A binder to this site on the Lrp/AsnC family transcriptional regulator from Aquamicrobium sp. faces two kinds of chemistry at once: a helix that mixes greasy and polar side chains, and a neighbouring strand with backbone groups open to hydrogen bonding.

The target sequence is: QATALAQAVGASPASCWRRIKLLESRGVLGKTVRLVDPEKVNKGITVICQIKMKSHDHEARTKFEEFINNSTNAIECYSISGEWDYLIIFILENINEFHDFLMNNILQHKSVYNSSSHFALKRVKYSTSIPV

The starting binder, a nanobody, is: QVQLVESGGGLVQAGGSLRLSCGASGTSDPLYSMGWYRQASGKQRELVASITIDGRTNYADSVKGRFTISRDNAKNTVYLQMNSLKPEDTAVYYCKAVERTGGTMDGYWGQGTQVTVSS

Predicted structure:
């Protein structure tokens, strides 16, 4: 990895290794992970789900966020501004699985008023790079 | 926009029966799913039963064997037959519908109907 990076940026492998270790020690770089193709693990749909909360107090938000953090099919969740309170990215096998989770878990939650969901048709771009 | 109107709630003695109805207007196509939630005072809202357009049902464990959900797709109406009612079934019952339009899935709520089961 350091050798390939060194070639790409025109630096020595040893210099790249020292720079990587410095960034890790300062907490700038996190752990290395491998990316998984969802289709090859039978996760064939992506759902973009927006949530409107019935109550916005601190306890309600904390309990809802804890529920989402414990939901294995939710891979991203943002508290957002505007009409909706949260945006959640789900990766699931199929539409019926999402519908059942919606009915049994999301809409049953005390603090949730309603949801609006969109099924992603194509992932046009996905990047873990941060432009610096 | 889909609108839902519940009917059939009321007061009943334990062991009795009620039938709830919920009609949907504002769409000519059958809804993807319809169902019932309930919320007792001071409790979390709970899914009671749901039914999809193709007839797949789901029930809360607390009502299995006592409640039956059905739908009439031509009328966009869902029914909940509630038998062997218990005081624990006392709640406001809300109709819920899910509309699927192309690549979206949107929910609608009714205003609720009170069911009270006296001992």
């Amino acid at each position: 990895q350091a050798t390939a990076l060194a070639q790409a940026v025109g630096a020595s492998p040893a210099s790249c290794w020292r720079r990587i270790k410095l960034l890790e020690s300062r907490g700038v770089l996190g752990k290395t992970v491998r990316l998984v193709d969802p289709e090859k693990v039978n996760k064939g749909i992506t759902v973009i789900c927006q949530i409107k909360m019935k109550s916005h107090d601190h306890e309600a938000r904390t309990k809802f966020e804890e529920f989402i953090n414990n939901s294995t099919n939710a891979i991203e969740c943002y508290s957002i501004s505007g009409e909706w309170d949260y945006l959640i990215i789900f990766i699931l096998e199929n539409i019926n699985e999402f519908h059942d989770f919606l009915m049994n878990n999301i809409l049953q939650h005390k603090s949730v008023y309603n949801s609006s969901s969109h099924f992603a048709l194509k992932r046009v771009k996905y990047s873990t790079s941060i432009p610096v | 926009q889909v609108q839902l109107v519940e009917s059939g709630g009321g007061l009943v003695q334990a062991g009795g029966s009620l039938r709830l109805s919920c009609g949907a207007s504002g769409t000519s196509d059958p809804l993807y799913s319809m169902g019932w939630y309930r919320q007792a005072s001071g409790k979390q809202r709970e899914l009671v039963a749901s039914i999809t357009i193709d007839g797949r049902t789901n029930y809360a464990d607390s009502v299995k064997g006592r409640f039956t959900i059905s739908r009439d797709n031509a009328k966009n109406t869902v029914y909940l037959q509630m038998n062997s009612l218990k005081p624990e079934d006392t709640a406001v019952y809300y109709c819920k519908a899910v509309e699927r339009t192309g690549g979206t899935m949107d929910g609608y709520w009714g205003q609720g109907t009170q069911v009270t089961v006296s001992s």

All structures and binding effects here are inferred by computation, not measured. Numbering runs sequentially along each chain, without an antibody scheme. At the start, the binder's CDR1 and CDR2 meet the helix, its framework covers the helix end and the following loop, and CDR3 pairs with the strand.

The first candidate puts aspartate in place of Tyr32, tyrosine in place of Asn58 and asparagine in place of Gly103. Tyr32 lies against target Ile95 and His99 and hydrogen-bonds to Asn96, Asn58 bonds to target Asn104, and Gly103 pairs backbones with target Phe119. Computed binding goes down. No reliable pose emerges, and the three effects cannot be separated.

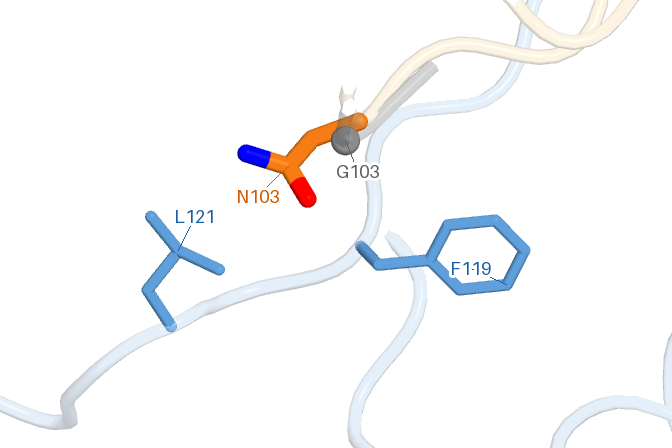
Asparagine in place of Gly103 near target Phe119 and Leu121, with the old residue gray, the new orange and the target's blue. The close-ups each come from a single predicted structure, whose polar contacts are dashed; only those that persist from model to model count as bonds in the text.

Next comes arginine in place of Gly107, a CDR3 residue that grazes target Asn114 and Ser115. This is a poorer predicted binder, with no dependable placement. There may be too little room beside the strand for so long a side chain.

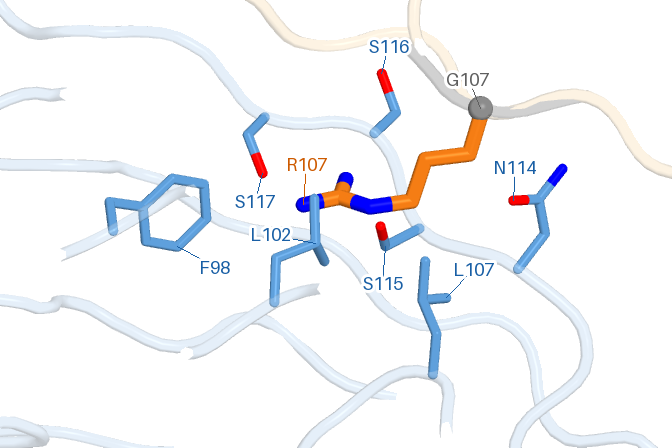
Arginine in place of Gly107, overlaid on the earlier pose near target Leu102, Asn114 and Ser115.

Tryptophan in place of Ser33 changes a CDR1 residue that rests on target His99 and hydrogen-bonds to it. The mutation is computed to be strongly unfavorable. The complex is uncertain, but a bulky ring probably cannot stand in for a small, close-fitting hydroxyl.

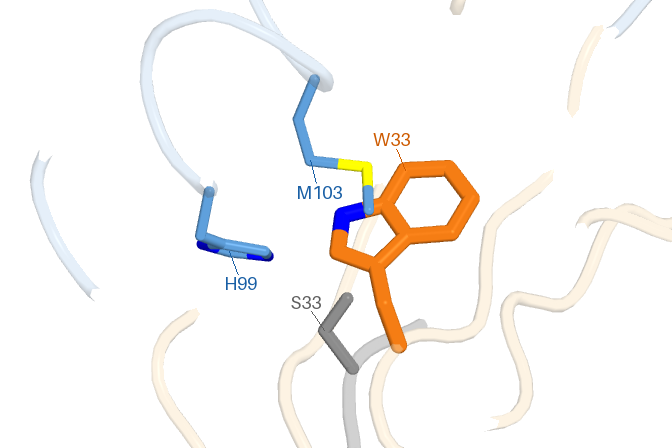
Tryptophan in place of Ser33, with target His99 and Met103.

Another candidate has tryptophan in place of Tyr32 and alanine in place of Gly103, revisiting the contacts with target Ile95, Asn96 and His99 and with the Phe119 backbone. Computed binding goes up, making this the best design so far. Trp32 covers target Ile95 and His99 without the Asn96 bond, while Ala103 keeps the backbone pairing and reaches target Leu121. Binder Thr52 also settles against His99. Added nonpolar contact may explain the gain, though neither mutation is tested alone.

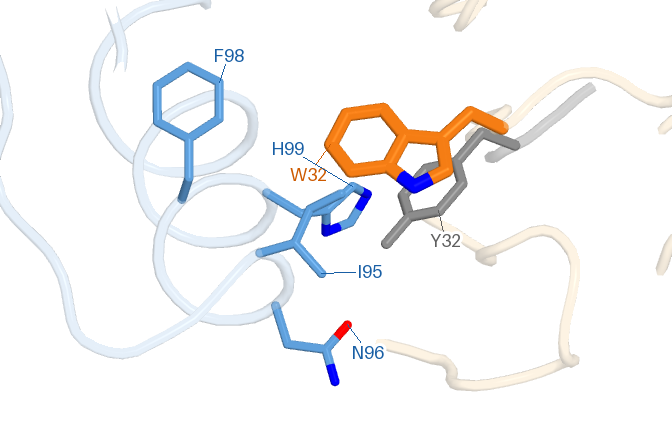
Tryptophan in place of Tyr32, with target Ile95, Asn96 and His99.

With both carried forward, glycine in place of Arg100 removes a CDR3 side chain lying on target Ile95 and Phe119. This is expected to reduce affinity sharply. No convincing pose remains, perhaps because the arginine bridges helix and strand, or because glycine loosens the loop.

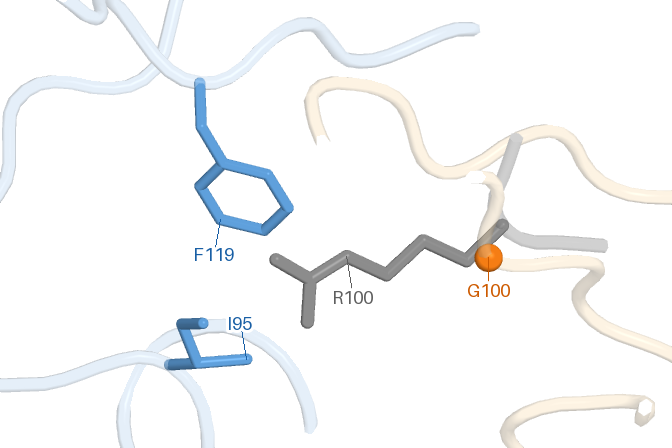
Glycine in place of Arg100, with target Ile95 and Phe119.

The next candidate combines glycine in place of Ser50, tryptophan in place of Thr52 and methionine in place of Tyr108. Ser50 skims target His99 and Met103, Thr52 leans on His99, and Tyr108 just reaches target Asn114. It is a much poorer predicted binder. Crowding of the helix by Trp52 is plausible, but there is no trustworthy geometry to show it.

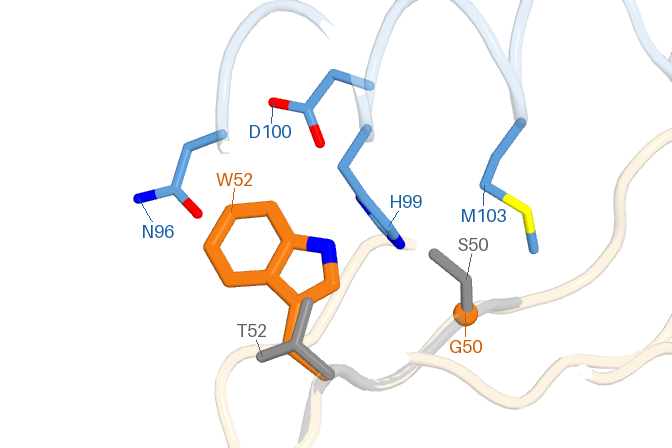
Tryptophan in place of Thr52 and glycine in place of Ser50, overlaid on the earlier pose near target His99, Asp100 and Met103.

Asparagine in place of Trp32, glutamine in place of Ala103 and serine in place of Met105 come together. The first two sites touch target Ile95 and His99, and Phe119 and Leu121, respectively. Met105 sits among target Phe98, His118 and Phe119 and pairs backbones with Ser117. Computed binding falls steeply, leaving the pose unresolved. Making three nonpolar contacts polar likely costs too much hydrophobic burial.

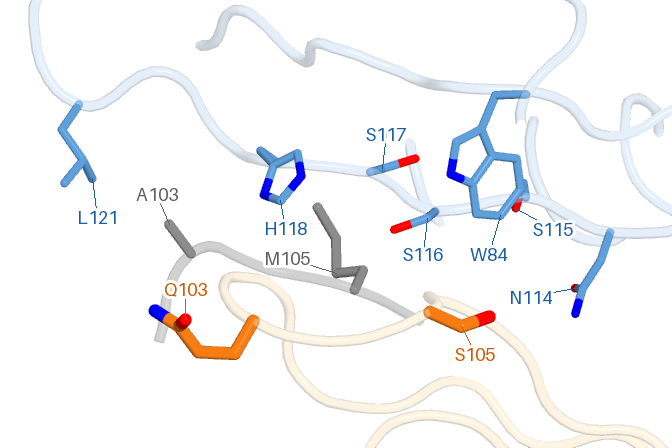
Serine in place of Met105 and glutamine in place of Ala103, overlaid on the earlier pose near target Ser117, His118 and Leu121.

Another candidate has asparagine in place of Arg56 and glutamate in place of Asp106. Arg56 hydrogen-bonds to target Asn96 and forms a salt bridge with Asp100, while Asp106 bonds to target Ser116. The pair is computed to be unfavorable. Glu106 keeps the Ser116 bond, but Asn56 makes no lasting contact, so losing the arginine is the likelier cause.

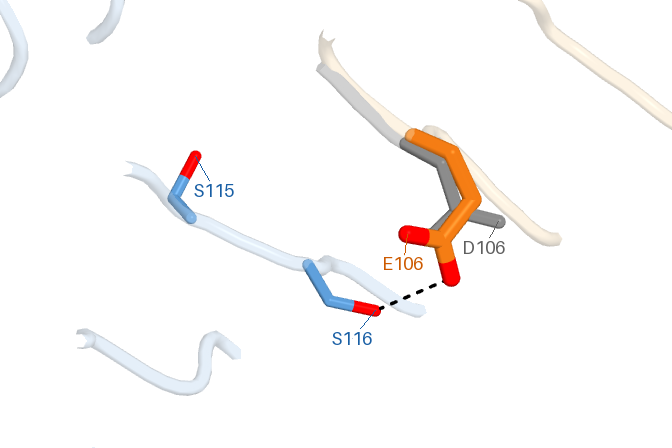
Glutamate in place of Asp106, with target Ser115 and Ser116.

Methionine in place of Trp32 and valine in place of Ser33 alter the ring on target Ile95 and His99 and the hydroxyl bonded to His99. Predicted binding drops a long way, and the binder finds no secure position. Valine, like tryptophan earlier, lacks that hydroxyl, although the missing ring at 32 may contribute.

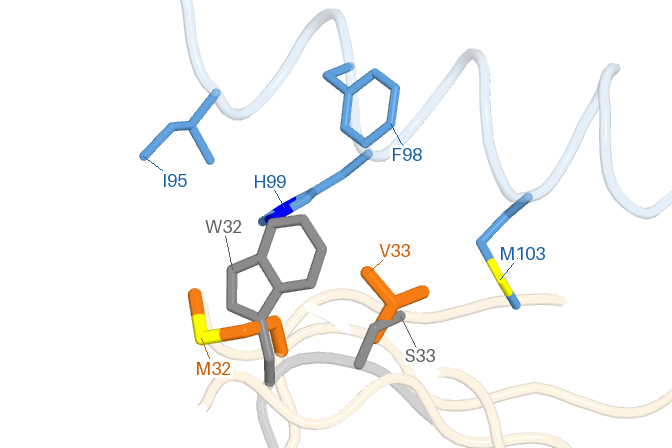
Valine in place of Ser33 and methionine in place of Trp32, with target Ile95, His99 and Met103.

Along CDR3 come glycine in place of Thr104, glutamate in place of Met105 and serine in place of Gly107. Thr104 bonds to target His118, Met105 contacts target Phe98 and Phe119, and the Gly107 backbone now bonds to target Asn114 and Ser115. The set is computed to be very unfavorable. Gly104 hardly meets the strand, while Ser107 still bonds to both partners. Glu105 keeps its backbone pairing and gains a bond to target His99, but leaves Phe98. Hydrogen bonds seem a poor exchange for nonpolar packing here.

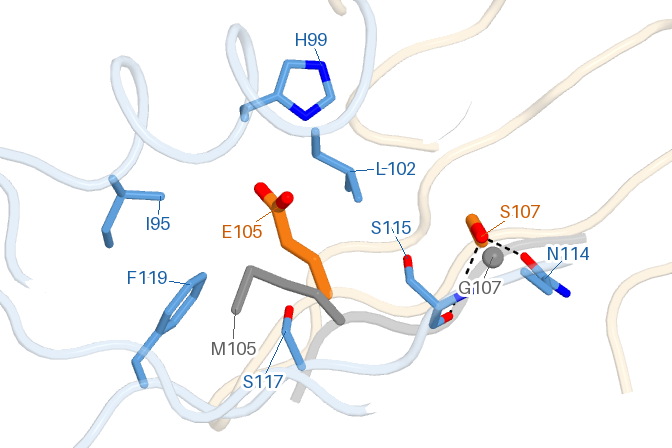
Glutamate in place of Met105 and serine in place of Gly107, with target His99, Asn114, Ser115 and Phe119.

Lysine in place of Asn58, lysine in place of Val98 and glutamate in place of Asp106 follow. Asn58 and Asp106 bond to target Asn104 and Ser116, respectively, and Val98 brushes target Leu102 and Met103. This is a far poorer predicted binder, without a reliable pose. A charge facing leucine and methionine is a reasonable suspect, though it is not isolated.

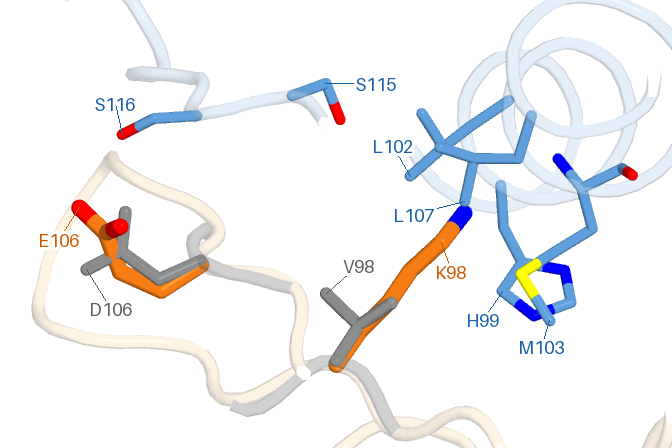
Glutamate in place of Asp106 and lysine in place of Val98, overlaid on the earlier pose near target Leu102, Met103 and Ser116.

Tryptophan in place of Ser50 changes the CDR2 residue that skims target His99 and Met103. It is expected to enhance affinity greatly, and becomes part of the best design so far. Trp50 lies across target His99, Asp100 and Met103 and hydrogen-bonds to Asn104, while binder Leu47 loses touch with Met103. The indole appears to fill space that serine leaves empty, satisfying a polar neighbour as it does so.

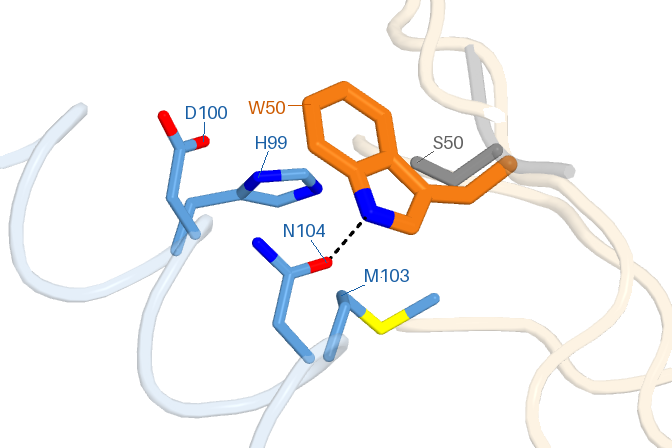
Tryptophan in place of Ser50, with target His99, Asp100, Met103 and Asn104.

On that background come tyrosine in place of Trp32, leucine in place of Lys96 and leucine in place of Val98. Trp32 covers target Ile95 and His99, Lys96 touches target Leu107 and bonds to Asn114, and Val98 scarcely reaches target Leu102 and Met103. This is a better predicted binder, and all three mutations are kept. Leu96 meets target Met103 and Leu107, Leu98 presses on target Leu102 and Met103, and Tyr32 retains only His99. A more continuous hydrophobic patch probably outweighs the lost contacts, including some along the strand.

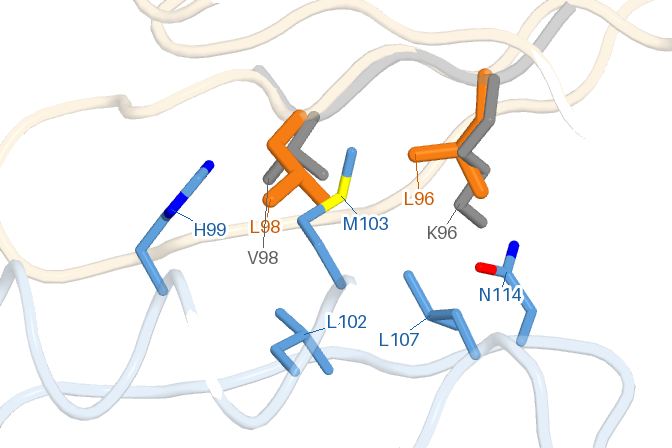
Leucines in place of Lys96 and Val98, with target Leu102, Met103, Leu107 and Asn114.

Glutamine in place of Arg56 and phenylalanine in place of Leu98 change the partners of target Asn96 and Asp100, and of target Leu102 and Met103. Computed binding goes down. Phe98 of the binder additionally reaches target Leu107, but Gln56 has no stable partner, and binder Thr52, Asn58 and Met105 each lose a contact. The missing salt bridge is again a likely cost, and the larger ring may also disturb the fit.

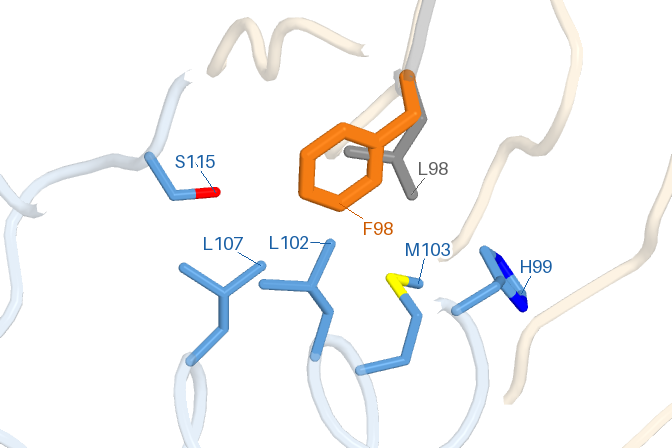
Phenylalanine in place of Leu98, with target Leu102, Met103 and Leu107.

Serine in place of Trp50 and lysine in place of Leu96 restore two starting residues. Trp50 spans target His99, Asp100, Met103 and Asn104, and Leu96 touches target Met103 and Leu107. The combination is expected to reduce affinity. Lys96 regains its bond to target Asn114 but leaves Met103, and Ser50 makes only glancing contact. Thinner coverage of the helix is the likely reason.

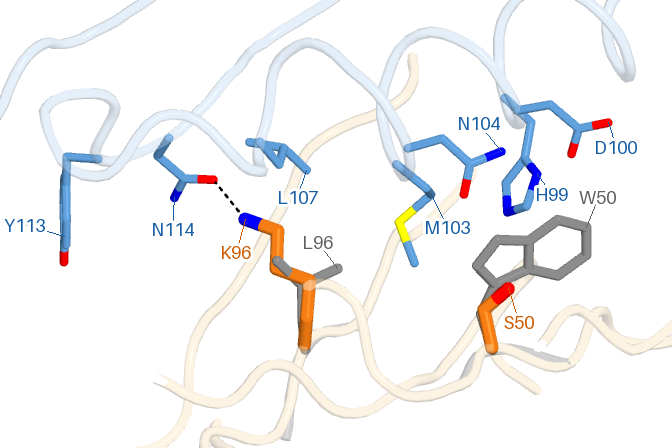
Serine in place of Trp50 and lysine in place of Leu96, with target His99, Met103, Leu107 and Asn114.

The best design overall carries Trp50, Leu96, Leu98 and Ala103, with position 32 back at tyrosine. It is a far better predicted binder than the start, and its interface is modelled with confidence.

Its sequence is: QVQLVESGGGLVQAGGSLRLSCGASGTSDPLYSMGWYRQASGKQRELVAWITIDGRTNYADSVKGRFTISRDNAKNTVYLQMNSLKPEDTAVYYCLALERTGATMDGYWGQGTQVTVSS

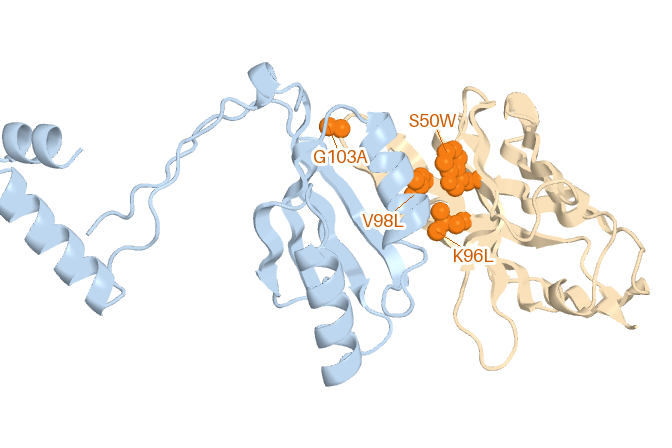
The whole final complex, with the target pale blue, the binder pale orange and the side chains that differ from the start as orange spheres.

The predictions favor a binder that covers the target helix around Met103 with tryptophan at 50 and leucines at 96 and 98, the latter two supported only in combination. Around that patch, they favor an aromatic ring at 32 and a small hydroxyl at 33 against target His99, and arginine at 56 opposite target Asp100. Along the strand, they favor CDR3 backbone pairing, with small residues at 103 and 107, methionine at 105 against target Phe98 and Phe119, and binder Arg100 retained. The framework contacts of Tyr37, Arg45 and Trp109 persist but are untested. The predictions argue against bulk at 33 or 107 and, less directly, against bulk at 52 and charged or polar side chains at 98 and 105.